Redesigning a nanobody against thioredoxin

The target was thioredoxin from Mycoplasmatota: MFEKMLWKDAEKFLASNKNKLIFLEFTTEWCGDCKMMKPVVDSVASEYKDNNNISFINVDAEEAKLFRNPDTKWKVLKVPTILLIKNEEILEKGYEYIPAPVLKSWIEKSLH

The starting binder was a nanobody, numbered sequentially along its chain: QVQLQESGGGTVQPGGSLKLSCSAAPEILKNVDLIGWFRQAPGQEREFVAGIPWKEDSTYYADSVKGRFTISRDNAMNAVYLQMNSVKAEDTAVYYCAAFSYLTRREDGPGENYWGQGTQVTVSS

Every structure and every effect on binding described here was a computational prediction, not a measurement.

In the first round, Y102L in the binder's CDR3 was predicted to weaken binding relative to the starting design, which served as the baseline. The replacement exchanged an aromatic ring and its hydroxyl for a smaller aliphatic side chain. Neither sequence could be placed on the target with confidence, so no contact could explain the difference.

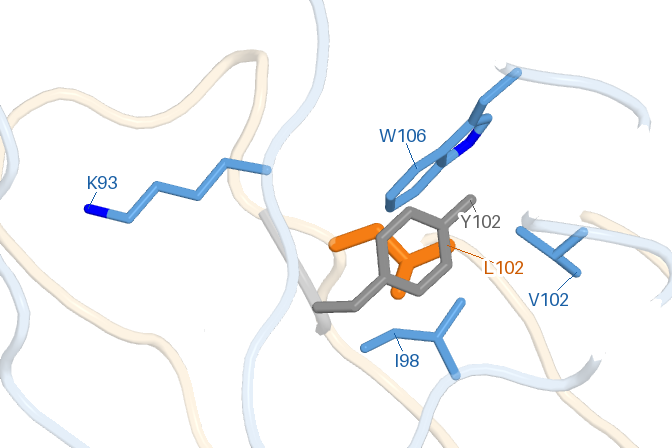
Y102L near target K93, I98, V102 and W106, with the old binder superposed on the new pose and, as in all close-ups, the old side chain gray, the new one orange and target residues blue. These views use one predicted model apiece and draw its polar contacts as dashes; the text counts only contacts that most of the models share.

With L34I in CDR1 and Y102D and N113R in CDR3, the binder was likely to be looser than the baseline. These replacements moved the branch point of one side chain and introduced two opposite charges. The pose remained uncertain, and their effects could not be separated.

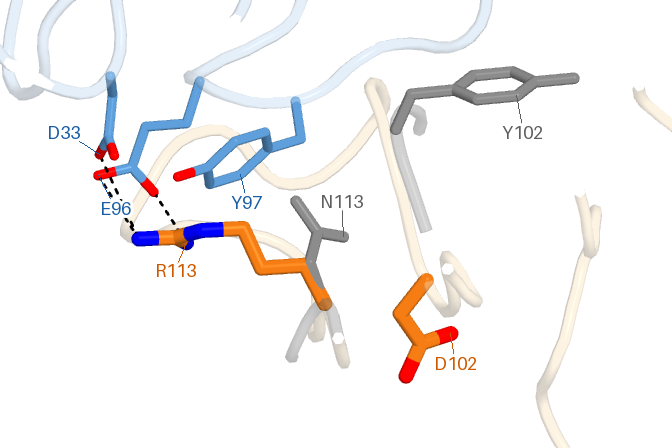
Y102D and N113R with target D33, E96 and Y97, the old binder superposed on the new pose.

The CDR3 combination Y102L, L103F and G109M was flagged as a possible loss of affinity. It moved an aromatic ring one position along the loop and replaced a flexible glycine with methionine. Again there was no reliable complex to interpret.

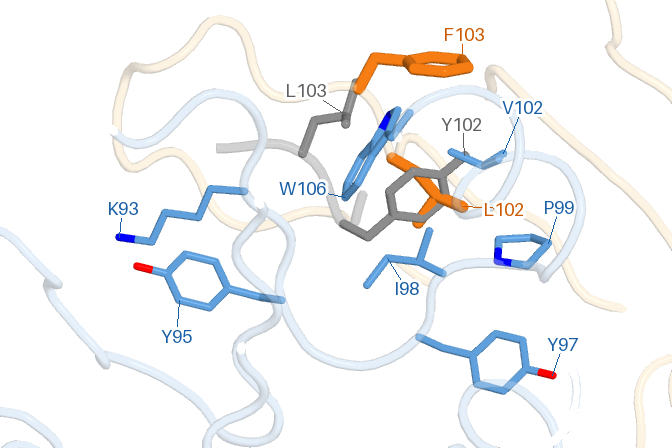
Y102L and L103F with target K93, Y95, Y97, I98, P99, V102 and W106.

Introduced into the baseline, Y60W in CDR2 with T104I and P110F in CDR3 produced a predicted loss in binding. All three added hydrophobic bulk, yet no dependable pose emerged. The starting sequence remained the baseline.

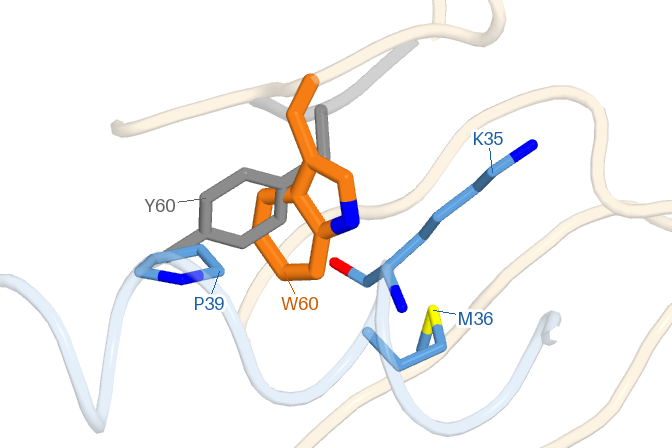
Y60W with target K35, M36 and P39, the old binder superposed on the new pose.

If L34F in CDR1 were combined with Y102W and R105K in CDR3, the prediction ran, binding would be greatly improved. A well-defined complex now appeared. Binder F34 lay against target P99, while binder W102 nestled among target G94, I98, P99, V102 and W106 and formed a hydrogen bond to the backbone of target Y97. Binder K105 had no persistent partner.

These target residues formed a largely nonpolar patch where a strand, a loop and a helix came together. Tryptophan plausibly suited it because the broad indole ring can cover several side chains while its NH donates a hydrogen bond. The round did not isolate any one replacement, however, and all three entered the new baseline.

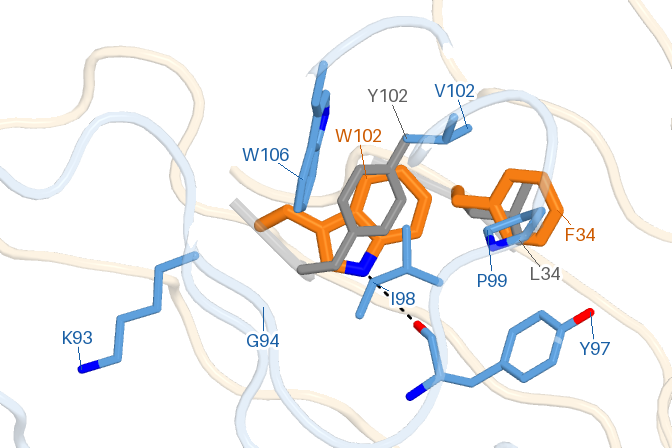
Y102W and L34F with target K93, G94, Y97, I98, P99, V102 and W106, the old binder superposed on the new pose.

Carrying Y60F in CDR2 and F100Y and L103G in CDR3, the binder was likely to be far looser than the baseline. Binder Y60 had rested on target P99 and P101, whereas phenylalanine reached only P101. The ring at binder position 100 still met target Y97. Glycine at 103 kept the backbone hydrogen bond to target K93 but gave up leucine's packing against target E92 and K93. Thinner packing and a more flexible loop may have contributed, as may the new hydroxyl at 100.

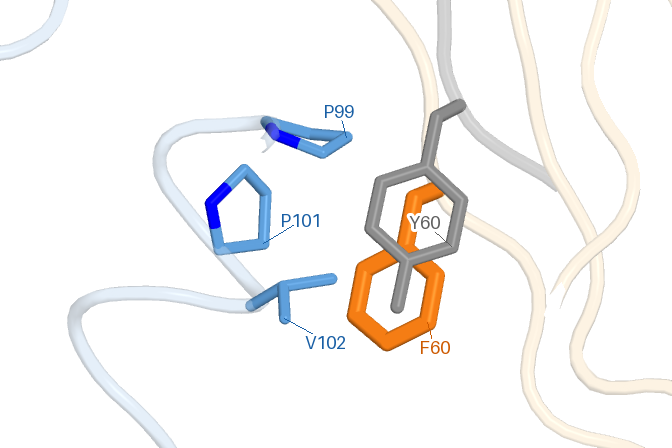
Y60F with target P99, P101 and V102.

L103V alone was flagged as probably neutral for affinity. The shorter valine retained neither the packing on target E92 and K93 nor the backbone hydrogen bond to K93. Those contacts were apparently dispensable in this setting, and the baseline kept its leucine.

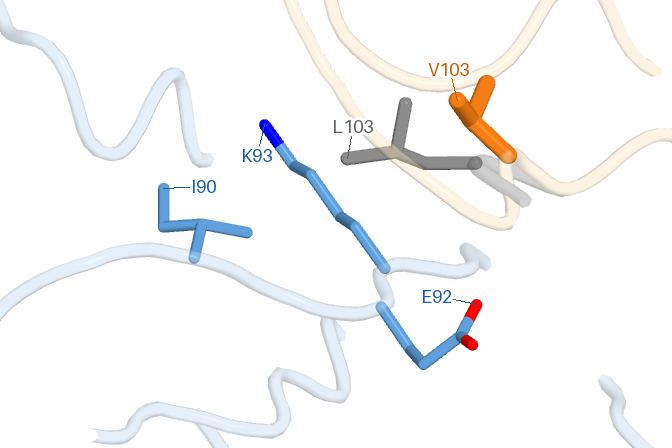
L103V with target I90, E92 and K93.

Introduced together, F34Y, F100Y and L103K produced a large predicted loss in binding. In the baseline, these binder positions had contacted target P99, Y97, and E92 and K93, respectively; the variant had no trustworthy pose. Hydroxyls can be costly if buried without partners, and the lysine put a positive charge where leucine had touched target K93, but either explanation was conjecture.

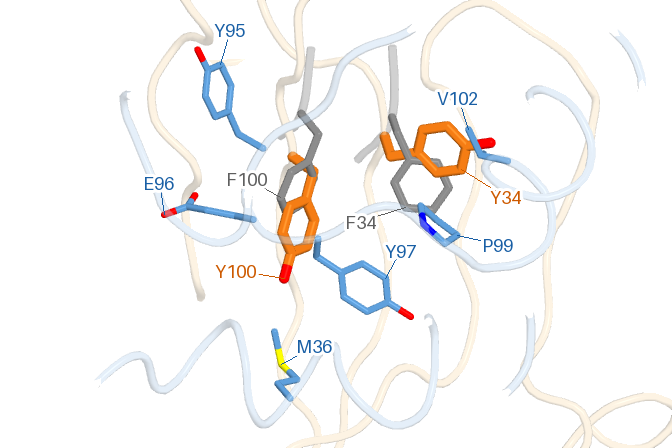
F100Y and F34Y with target M36, Y95, E96, Y97, P99 and V102.

If E112F were made in CDR3, binding would probably be severely compromised. Binder E112 had no lasting contact with the target, yet with phenylalanine in its place the complex could no longer be modelled confidently. The contacts did not explain this. The glutamate may have supported the shape or solvation of the loop, a reminder that a residue without a partner is not necessarily free to change.

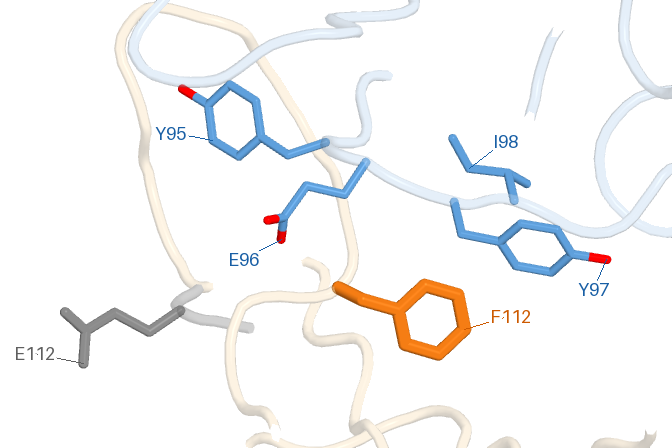
E112F with target Y95, E96, Y97 and I98, the variant superposed on the baseline pose.

With Y60L, F100Y and P110L, the binder was expected to be much looser than the baseline. Binder L60 still covered target P99 and P101, and Y100 still met target Y97, which binder W102 now also packed against. However, binder P110 in CDR3 had lain against target K93 and Y95, and leucine made no stable contact there. Binder N113 also lost its hydrogen bond to the backbone of target Y95. Proline restricts the backbone, so its removal may have unsettled this stretch of loop, although the other replacements could have shared the cost.

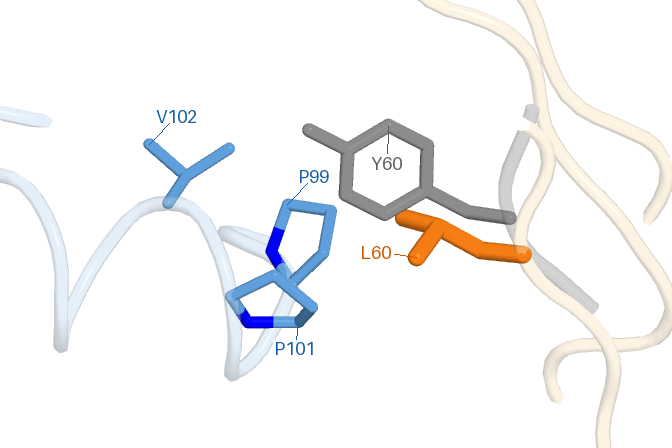
Y60L with target P99, P101 and V102.

The combination F100Y, L103I and K105R was flagged as a probable large loss of affinity. The pose became uncertain, so the former contacts of binder F100 with target Y97 and binder L103 with target E92 and K93 could not be traced. Each replacement was chemically conservative, but F100Y had now appeared in four sharply unfavorable variants. That suggested a poorly tolerated hydroxyl near target Y97, although the replacement was never tested alone.

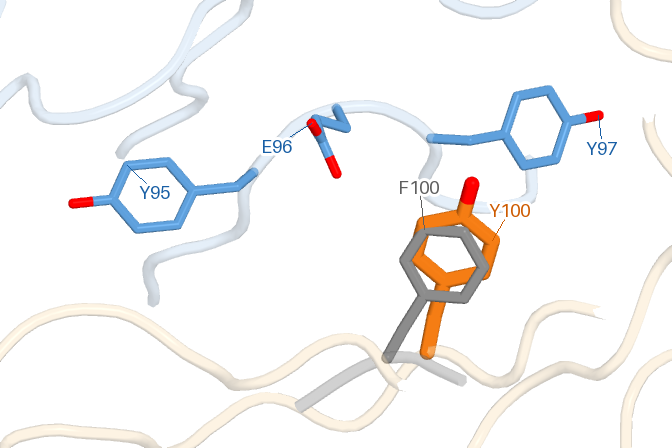
F100Y with target Y95, E96 and Y97.

Introduced into the baseline, P53L in CDR2 produced a predicted gain in binding. Proline had made no regular contact, whereas leucine reached V102 on the target helix. Elsewhere, binder F34 gained packing on target Y97 and binder D108 on target K75, while binder Y60 lost target P99. The longer aliphatic side chain probably extended the nonpolar interface around target V102. P53L was carried forward.

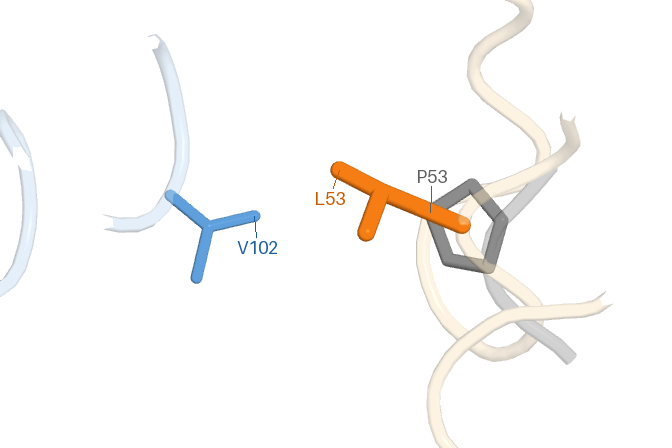
P53L with target V102.

If L103V were made in this new baseline, binding would probably be improved. Binder L103 now only grazed target E92, and valine brushed E92 and K93, while binder D108 lost its contact with target K75. These small differences offered no clear explanation. The same replacement had been neutral before P53L, so its value appeared to depend on the surrounding sequence. Valine was retained.

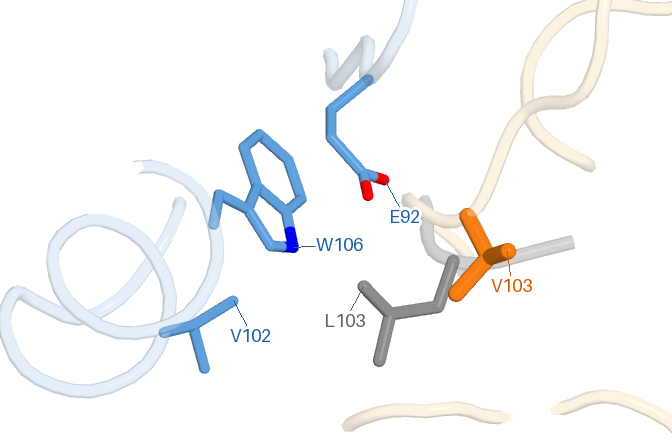
L103V with target E92, V102 and W106.

With W102T alone, the binder was likely to be far looser than the baseline. Tryptophan had spanned target G94, I98, P99, V102 and W106, but threonine reached only W106. More distant contacts went too: the salt bridge from binder R46 to target D33, the packing of binder L53 on target V102, and the hydrogen bond from binder W115 to target E96. This single replacement gave the clearest evidence that the large ring served as an anchor, probably filling the nonpolar patch and holding the rest of the binder in position.

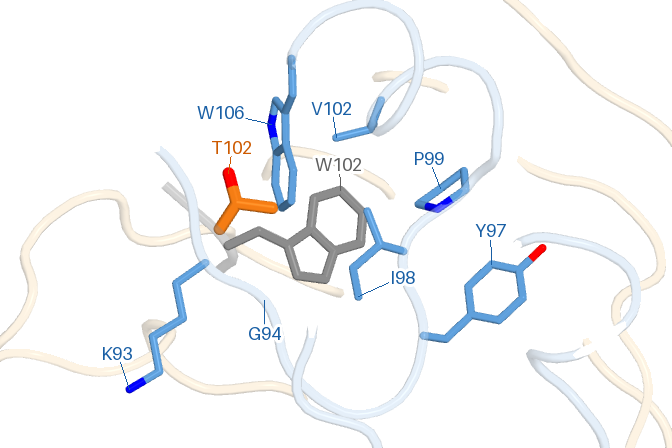
W102T with target K93, G94, Y97, I98, P99, V102 and W106.

The CDR3 replacements V103Y, T104S and R106A were flagged as a possible gain in affinity. Where valine had only brushed the target, binder Y103 packed against target I90 and K93 and restored the backbone hydrogen bond to K93. Binder T104 had lightly touched target L91 and E92, whereas serine formed a hydrogen bond to E92. Neither arginine nor alanine at binder position 106 had a consistent partner.

The loop thus appeared to fit the target strand more closely. A tyrosine ring can lie along the aliphatic part of a lysine, and a serine hydroxyl suits a carboxylate. Their individual contributions were unresolved, and all three replacements joined the baseline.

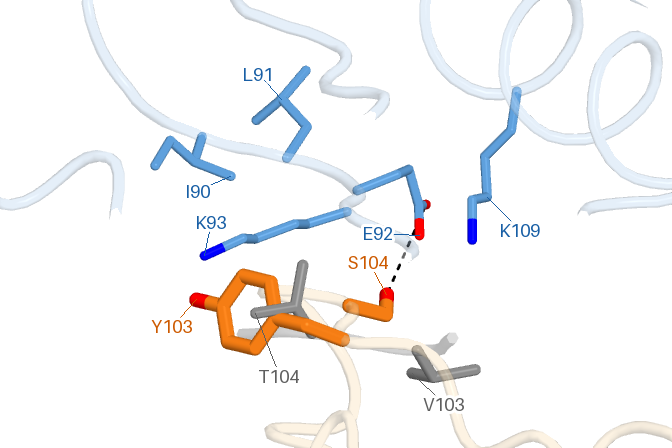
V103Y and T104S with target I90, L91, E92, K93 and K109.

Introduced into that baseline, Y60W, S104N and N113Y produced a large predicted loss in binding. Binder W60 added target A100 to the existing contact with P101, but N104 lost serine's hydrogen bond to target E92. Binder N113 had hydrogen-bonded to target E96 and the backbone of Y95; tyrosine merely rested against E96.

The pose also shifted. Binder D108 gained packing on target K75 and a salt bridge to K93, and binder P110 met target K78. Meanwhile, the salt bridges from binder E45 and R46 to target K35 and D33 disappeared, as did the packing of binder Y103 on target I90. The new contacts apparently did not compensate for the disrupted polar network.

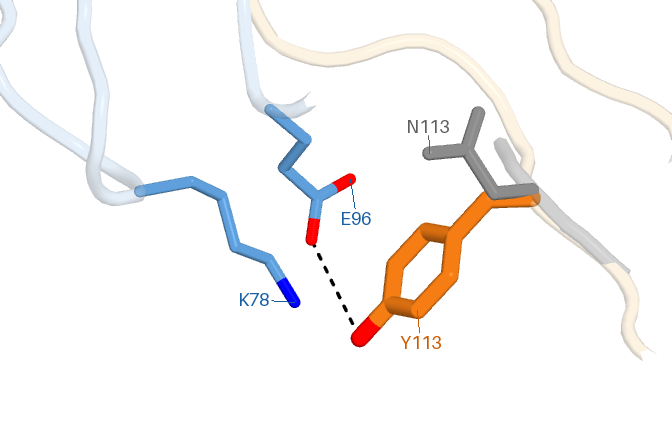
N113Y with target K78 and E96, the old binder superposed on the new pose.

If L53W, S104W and G111F were made together, binding would probably be compromised. Binder W53 covered target P99 and P101 as well as V102, and W104 traded the hydrogen bond to target E92 for packing on E92 and K93. Binder G111 in CDR3 had skimmed target Y95, while phenylalanine found no steady partner. Binder Y60 and P110 gained contacts with target P99 and Y95, respectively, but binder Y103 lost its packing on target I90 and K93, and binder K105 lost a salt bridge to target E89. The added bulk may have disturbed the fit along the strand, and the set was not kept.

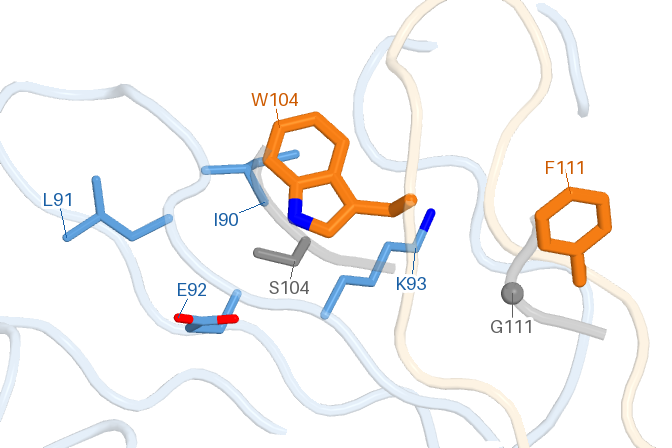
S104W and G111F with target I90, L91, E92 and K93, the old binder superposed on the new pose.

With N113T, the binder was likely to be on par with the baseline. Threonine kept a hydrogen bond to target E96 and replaced the one to the backbone of Y95 with packing on that residue. It also formed hydrogen bonds with target K78, and binder K105 gained packing on target E89. One small polar residue seemed able to stand in for another, and asparagine stayed.

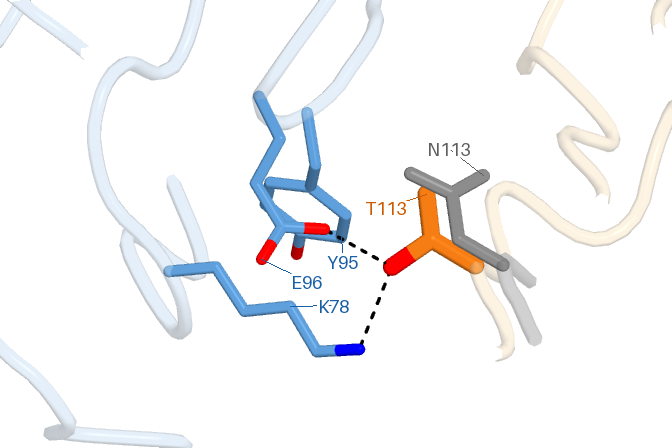
N113T with target K78, Y95 and E96.

The best design overall therefore carried L34F, P53L, Y102W, L103Y, T104S, R105K and R106A. It had a confidently modelled interface and was predicted to bind far better than the starting nanobody.

Its sequence was: QVQLQESGGGTVQPGGSLKLSCSAAPEILKNVDFIGWFRQAPGQEREFVAGILWKEDSTYYADSVKGRFTISRDNAMNAVYLQMNSVKAEDTAVYYCAAFSWYSKAEDGPGENYWGQGTQVTVSS

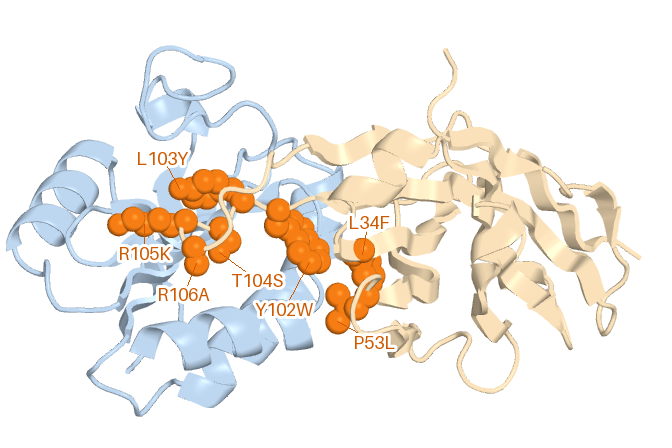
The whole final complex, with the target pale blue, the binder pale orange and the side chains that differ from the start as orange spheres.

The predictions favored, above all, tryptophan at binder position 102, seated against target I98, P99, V102 and W106. Nonpolar and aromatic side chains surrounded this anchor: binder F34 on target Y97 and P99, L53 on target V102, Y60 on target P101, and F100 with framework F38 and F48 on target Y97.

Along the target strand, the favored design combined backbone pairing with matched side chains. Binder Y103 lay on target I90 and K93, the small S104 hydrogen-bonded to target E92, and K105 paired with the backbone of target L91 and the charge of E89. A small polar residue at binder 113 and framework W115 engaged target E96, while framework E45 and R46 complemented target K35 and D33.

The predictions argued most directly against a small residue at binder position 102 and against replacing E112 with phenylalanine. Less certainly, because these were tested only in combinations, they disfavored tyrosine at 100, the loss of P110, and bulky aromatics at 104, 111 and 113. Extra hydrophobic contact was no guarantee of better predicted binding when it came at the expense of hydrogen bonds and salt bridges.